The target was the ATPase subunit of the ATP-dependent protease HslVU (ClpYQ) from Hahella, possibly a single domain of it, with the sequence: MQSYFGNFADQAKHMYEPVGKIGSLVVSNLERVAEFQMDAAKSYADLTMKQWKDIADIKDVESLKNFAAGQAELASEISKKWVEDMKVLGDMGIEFKDEVEKILATSRNGADKPADKAGA

The starting design was a 79-residue minibinder: SKEERKEEKIEEIKEIADQLRPLKDGLFANMAKQVDEAKDLGDFSSSFMRPLLSFLKPPASAQVDAIVEKLVTAVLAEN

The predicted pose of the binder on its target:
């Protein structure tokens, strides 16, 4: 009687532990992503504020030409930063997927291997 | 003549404006395309860059039109 309930409790624990580990990993990853998104948003906002300041300086054809030349350079800079930021987030996603797979693999092995660990 | 120089300035302002509008629109379109391509490849970045794209949507051509109106008016008022 006691062993039947003990076996169910042990089985239930092995089923729930990887869910808790994955939950903690999700929270940690969301914190990393949120911090990165905030830093990136600030950087893009700074470039936008500079653009507004440059617009305020447009007073004649010559300053308009200078503004237009600066816009091409700014577009290039934003495009490069966008690609770089996507790569950073992509790498975070790869790391997250790898950690989830480790947790699932460990849970699968843990469920199958209590005797093996005792014999090793 | 003064009138010919004014017309040349106005045409130049309009030419620059015609370059600025598609440059700004093209930047946003290229950024959106890159996010969409990443989504098609299952890249994690697409899920988090799209909110940034929506947040940073650049000002429309209304700013360019306001600048053009201001400068054309100033040119026409020159003596």
């Amino acid at each position: 009687m006691q062993s039947y309930f003990g076996n169910f409790a042990d089985q239930a624990k092995h089923m729930y532990e990887p869910v808790g580990k994955i939950g903690s990993l999700v929270v940690s990853n969301l914190e990393r992503v949120a911090e990165f998104q905030m830093d990136a948003a600030k950087s893009y906002a700074d470039l936008t504020m500079k653009q507004w300041k440059d617009i305020a300086d447009i007073k004649d054809v010559e300053s308009l030409k200078n503004f237009a030349a600066g816009q091409a350079e700014l577009a290039s800079e934003i495009s490069k930063k966008w690609v770089e930021d996507m790569k950073v987030l992509g790498d975070m996603g790869i790391e997250f997927k790898d950690e989830v797979e480790k947790i699932l693999a460990t849970s699968r092995n843990g469920a199958d291997k209590p005797a093996d660990k005792a014999g090793a | 003549s003064k009138e010919e120089r004014k017309e040349e300035k106005i045409e130049e302002i309009k030419e620059i404006a015609d370059q600025l509008r598609p440059l700004k629109d093209g930047l946003f379109a290229n950024m959106a395309k890159q996010v969409d391509e990443a989504k098609d490849l299952g890249d994690f970045s697409s899920s988090f860059m799209r909110p940034l794209l929506s947040f940073l949507k650049p000002p429309a051509s209304a700013q360019v039109d306001a600048i053009v109106e201001k400068l054309v008016t100033a040119v026409l008022a020159e003596n």

The site was a long, mostly helical and largely hydrophobic surface. The binder's first helix followed the target from V61 to M86. Its second helix ran from target V33 and L89, past target W82 and Y44, to target W52, I55 and the loop at I58 to D60. Below, target residues are marked as such, and all others belong to the binder. All structures and shifts in binding were computed from modelled interfaces, not measured.

The first mutant, E12I with D43Y and K70L, was predicted to be severely damaging relative to the starting design. E12 had formed a salt bridge with target K65, and K70 a hydrogen bond to the backbone of target I58. Neither replacement side chain could make such bonds, but the mutant could not be placed reliably on the target, leaving the cause uncertain.

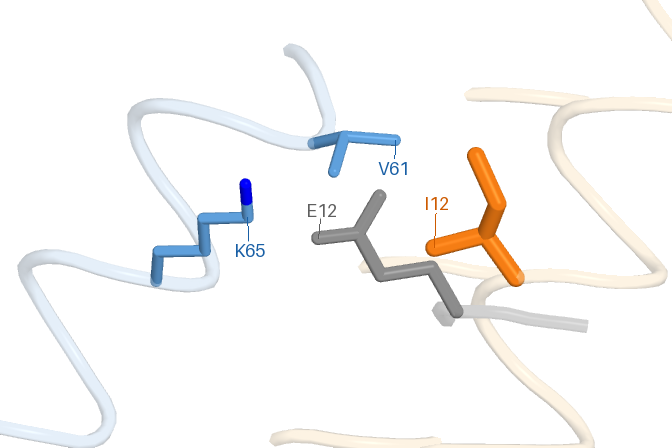
E12I is overlaid on the earlier pose beside target V61 and K65, with the old side chain gray, the new one orange and target residues blue. Only one of the repeated predictions is pictured each time, with dashes for its possible hydrogen bonds; the description keeps to bonds found in a majority of the models.

Combining Q34N, D43G and S45N was predicted to be damaging. S45, early in the second helix, had rested against target M86 and L89, whereas asparagine only grazed target L89 and G90. Residue 34 shifted from target W82 to M86, and residue 43 lost a faint contact. Position 45 may have had little room for a larger polar group.

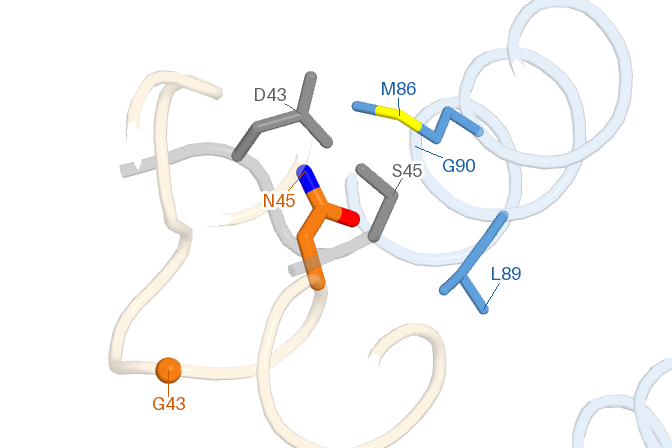
S45N and D43G are shown with target M86, L89 and G90.

S45N paired with R50H was predicted to be highly damaging. Asparagine again made only marginal contact, while F44 lost target M92 and Q63 lost target W52. Residue 50 had no stable contact in either form, which cast suspicion on S45N, although an indirect effect of histidine remained possible.

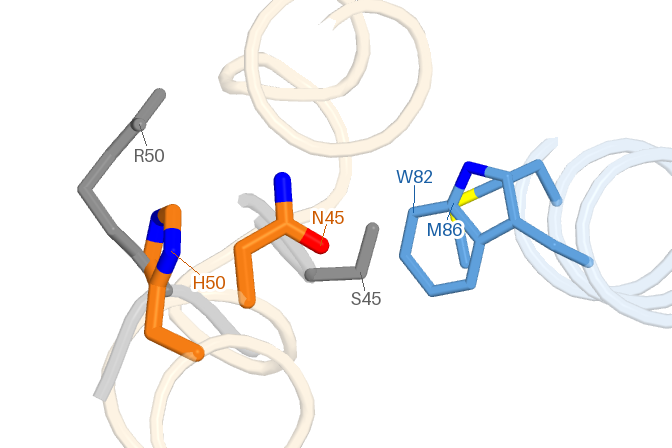
S45N and R50H appear with target W82 and M86, with the old binder overlaid on the new pose.

For L27Y, M31I and M49N, the predicted effect was severely damaging. L27 and M31 in the first helix had both met target I78, and M31 had also made a backbone hydrogen bond to target W82. Their replacements lost these interactions, and N49 no longer reached target D85 or L89. Poorer coverage of this hydrophobic patch was a plausible cause.

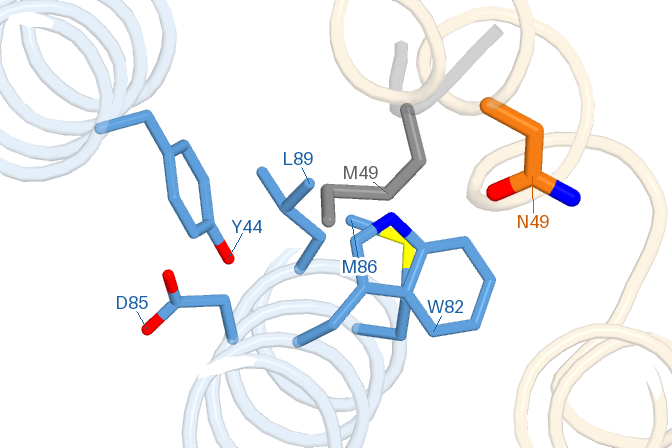
M49N is shown among target Y44, W82, D85, M86 and L89.

The mutant carrying E12A, D40S and P59T was predicted to be advantageous and became the best design so far. A12 kept target V61 but gave up the salt bridge to target K65, and S40 in the loop made no stable contact. T59 lightly met target T48 and W52. Nearby, Q63 gained a hydrogen bond to the backbone of target T48, A66 reached target W52, and L52 reached target Y44. Removing proline may have let the second helix settle, though no change was tested alone. All three were carried forward.

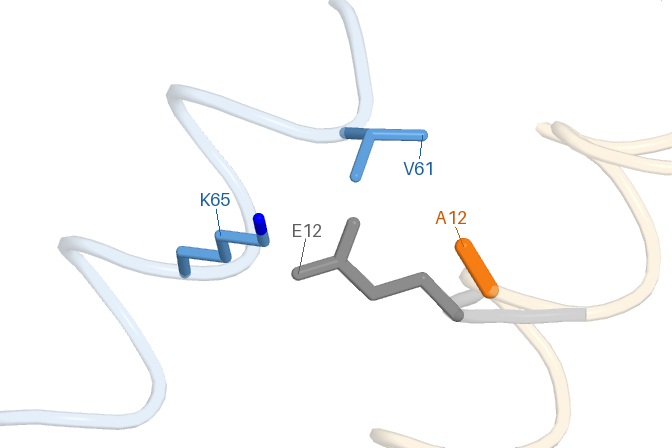
E12A is shown beside target V61 and K65.

On this new background, I13W with M49L was predicted to be strongly damaging. L49 retained methionine's contacts with target W82, M86 and L89. W13 kept target L64 but lost target V61, and K70 and L71 lost contacts with target I55 and K59, respectively. The bulky indole may have disturbed the fit around the target loop.

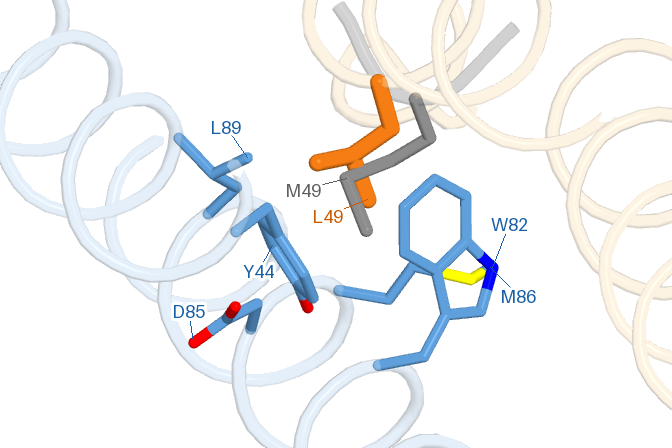
M49L appears with target Y44, W82, D85, M86 and L89.

L23Y and A62N together were predicted to be damaging. Y23 preserved leucine's contacts with target Q71, A72 and A75 and added a hydrogen bond to the backbone of target A72. Residue 62 stayed at the fringe of target W52. The contacts did not explain the decline.

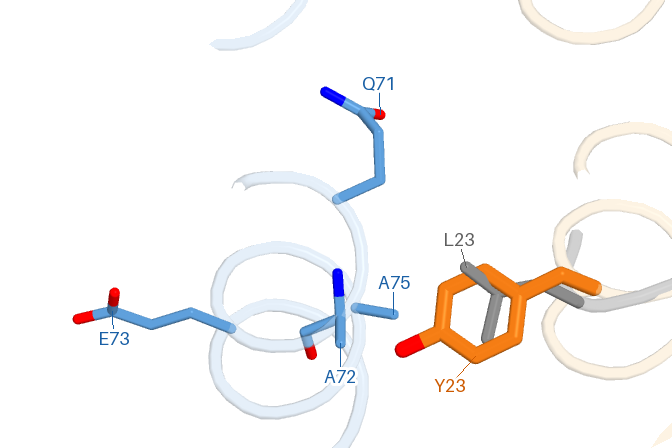
L23Y is shown against target Q71, A72, E73 and A75.

The combination of M31L, F48W and P58A was predicted to be tolerated, with no clear gain, and was not kept. L31 exchanged target I78 for S79 while holding its backbone hydrogen bond to target W82. W48 retained target Q37, A40 and L89 and added target A41, and residue 58 stayed off the interface. Both contact positions seemed to accept another large hydrophobic side chain.

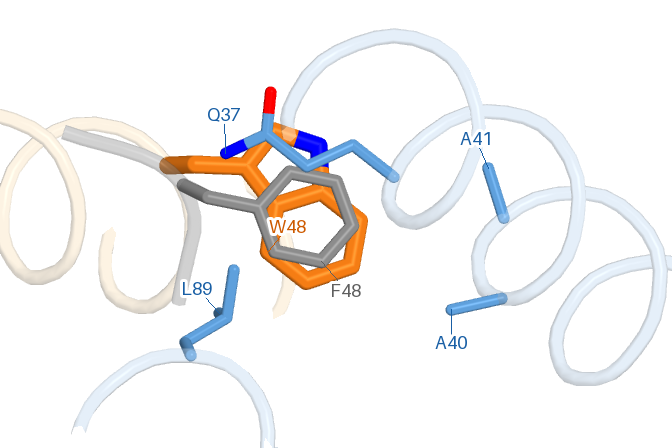
F48W is shown with target Q37, A40, A41 and L89.

M49G with F55Y was predicted to be neutral, leaving the best design so far unchanged. Glycine gave up methionine's contacts except for a faint one with target W82, while Y55 turned a marginal contact with target T48 into a hydrogen bond. Either the M49 side chain was dispensable or gains elsewhere offset its loss.

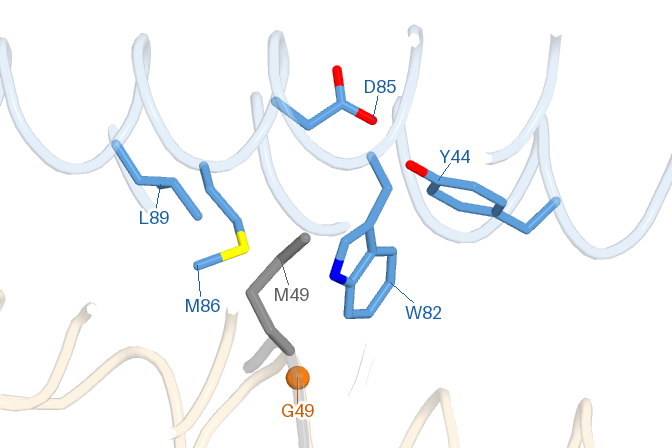
M49G is shown among target Y44, W82, D85, M86 and L89.

Introducing K24Y and P58A was predicted to be advantageous, and this mutant became the best design so far. Tyrosine, like lysine, hydrogen-bonded to target Q71, and A58 had no stable contact. Elsewhere, Q34 gained target W82, L41 gained target M86 and F48 gained target A41, while M49 lost target L89. The benefit may therefore have come from a small repositioning of the binder. Both changes were retained.

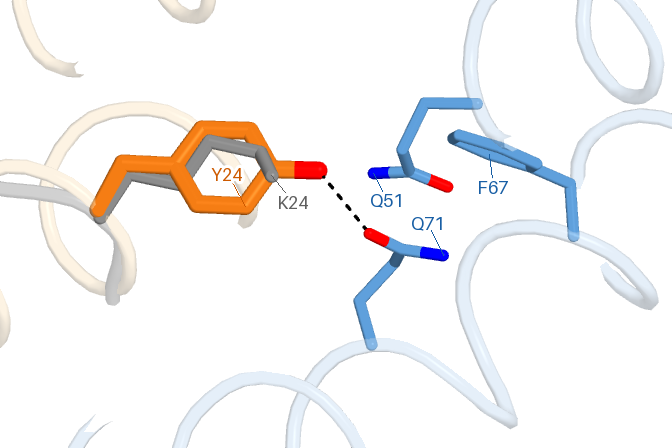
K24Y appears beside target Q51, F67 and Q71.

A mutant with Q34S, M49F and Q63M was predicted to be tolerated but was not adopted. S34 replaced packing against target W82 and M86 with a hydrogen bond to that tryptophan, and F49 extended to target D85 and L89. M63 lost the hydrogen bond to target T48 but lay against target T48 and Q51. Gains and losses may have cancelled.

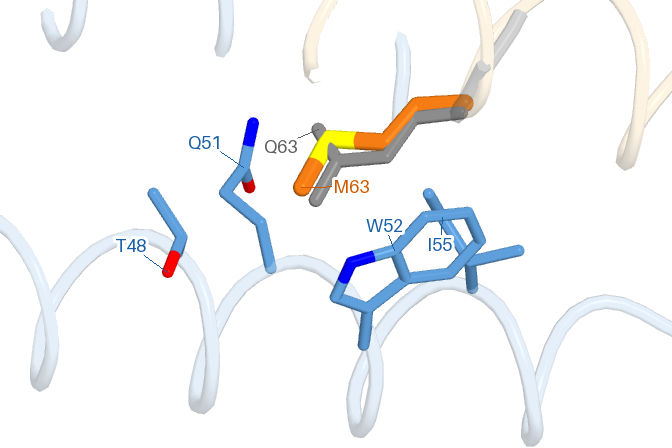
Q63M is shown with target T48, Q51, W52 and I55.

The changes L20E, V35A and M49S were predicted to be damaging. E20 still met target A68 and Q71, and S49 still met target W82 and M86, but A35 scarcely reached the latter pair. Likely costs were a charge in a formerly nonpolar position and thinner hydrophobic cover over target W82.

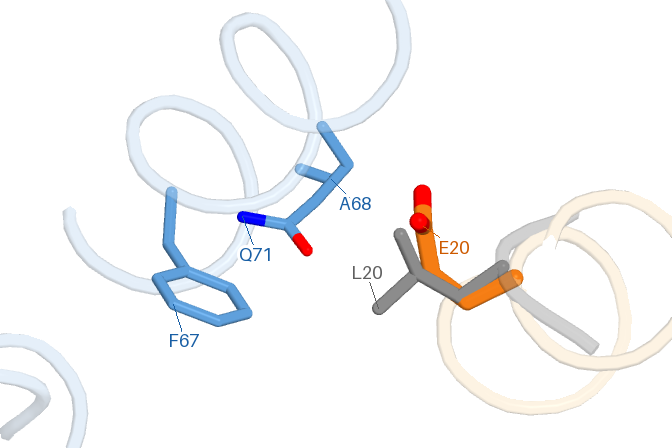
L20E is shown near target F67, A68 and Q71.

With A12S, L52D and L56I, the predicted outcome was highly damaging. L52 and L56 in the second helix had both leaned on target Y44, and L52 also on target W82. Neither replacement held a stable contact, and S12 only brushed target V61. Aspartate, short and charged, was probably a poor partner for these aromatic rings.

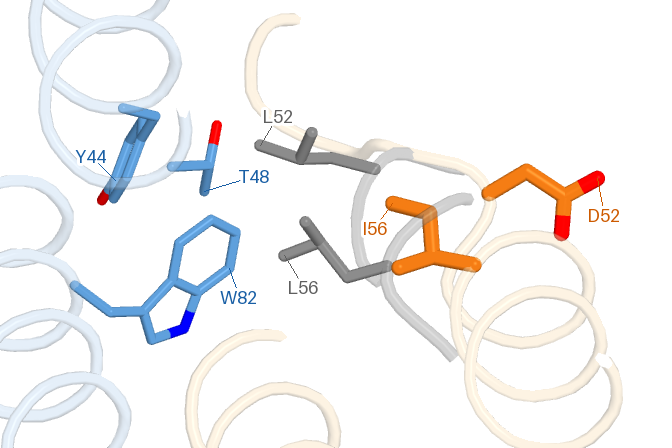
L52D and L56I appear with target Y44, T48 and W82.

Y24F, V35P and F55Y were jointly predicted to be damaging. F24 touched target Q71 but lacked the hydroxyl to bond with it, and Y55 lay against target T48. Both P35 and its neighbour Q34 lost target W82. Since F55Y had appeared in a neutral mutant, the missing hydrogen bond or distortion of the first helix by proline seemed likelier causes.

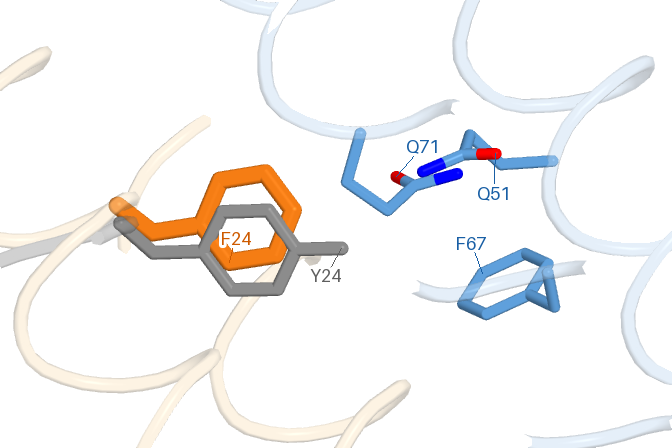
Y24F is shown beside target Q51, F67 and Q71.

The mutant combining K9P, S40K and Q63M was predicted to be damaging. Residue 9 remained marginal to target V61, K40 lost serine's faint contacts with target G90 and I94, and M63 lost the hydrogen bond to target T48. Q63M had been tolerated in other company, so proline within the first helix may have contributed.

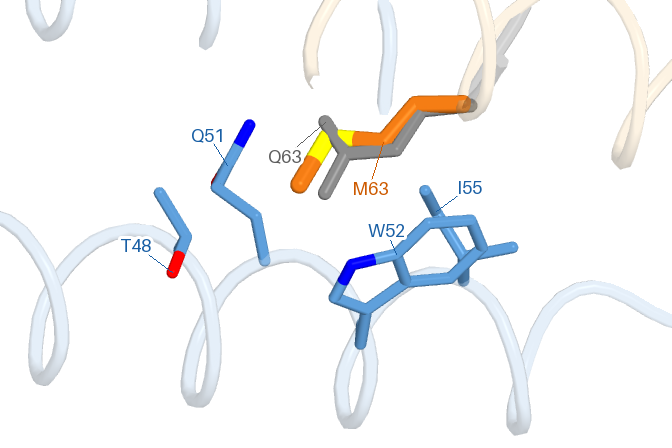
Q63M appears among target T48, Q51, W52 and I55.

Pairing F48M with L71H was predicted to be damaging. M48 kept target L89, traded target A41 for V33, and made a backbone hydrogen bond to target Q37. L71 had spanned target I58, K59, D60 and L64, but histidine retained only target I58. The more polar ring may have loosened this end of the interface.

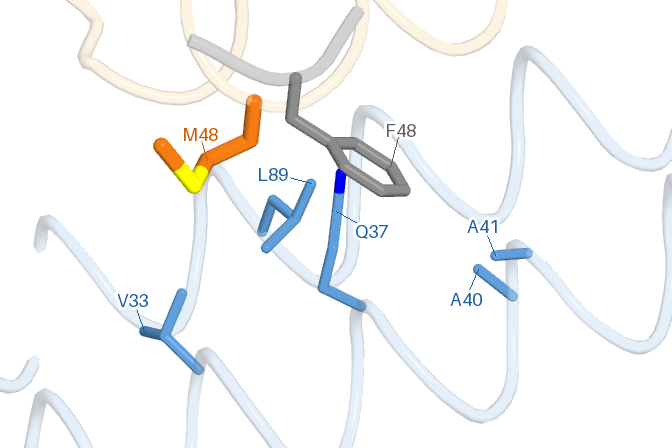
F48M is shown with target V33, Q37, A40, A41 and L89.

For L20S with Q34F, the predicted effect was damaging. Serine lost target Q71 and only skimmed target A68, while F34 kept target W82 and moved from target M86 to V83. As with L20E, the result suggested a preference for a hydrophobic residue at position 20, although neither change was isolated.

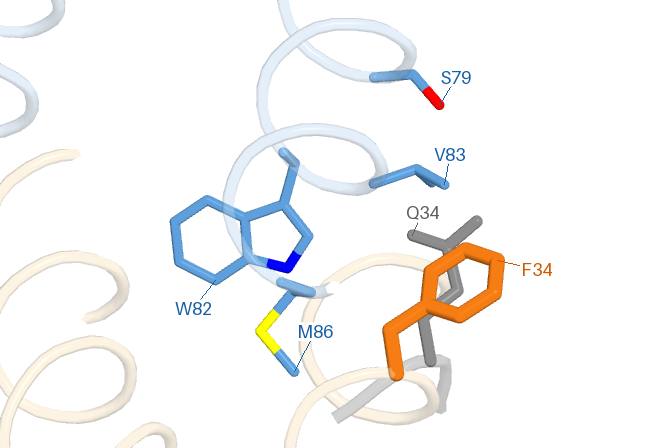
Q34F is shown against target S79, W82, V83 and M86.

Q34V, F48Q and I67M in combination were predicted to be damaging. V34 and M67 kept the partners of the residues they replaced. Q48 stayed with target Q37, adding a backbone hydrogen bond, but lost target A41 and L89, and F44 also lost target L89. Removal of the aromatic ring was the most apparent explanation.

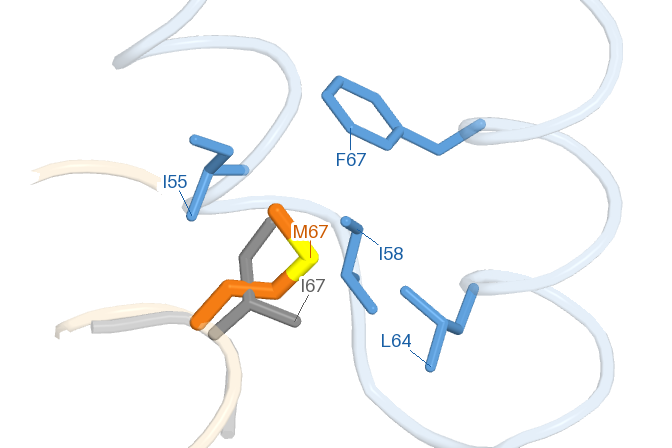
I67M appears with target I55, I58, L64 and F67.

The best design overall carried E12A, K24Y, D40S, P58A and P59T, and was predicted to bind far better than the start. Its sequence was: SKEERKEEKIEAIKEIADQLRPLYDGLFANMAKQVDEAKSLGDFSSSFMRPLLSFLKATASAQVDAIVEKLVTAVLAEN

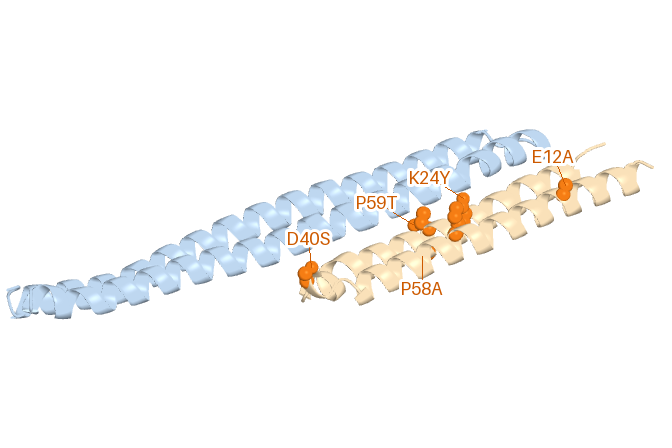
The whole final complex is shown with the target pale blue, the binder pale orange and side chains that differ from the start as orange spheres.

Overall, the predictions favored a continuous hydrophobic face across both binder helices, although grouped changes made each positional preference an inference. On the first helix, this meant aliphatic I13 and I16 near target L64, L20 and L23 along target A68 to A75, and L27, M31 and V35 over target I78, W82 and M86. On the second, it meant an aromatic residue at 48 against target A41 and L89, leucines at 52 and 56 against target Y44, and nonpolar I67 and L71 near target I58 and L64. Hydrogen bond donors at 24, 63 and 70 complemented this face by engaging target Q71 and the target backbone.

The predictions also favored replacing the prolines at 58 and 59, did not require the salt bridge at 12, and allowed residues as different as glycine and phenylalanine at 49 in some combinations. They disfavored mutants with new prolines in the first helix, bulky aromatics at 13 or 23, asparagine at 45, or polar and charged side chains at 20, 48, 52 and 71.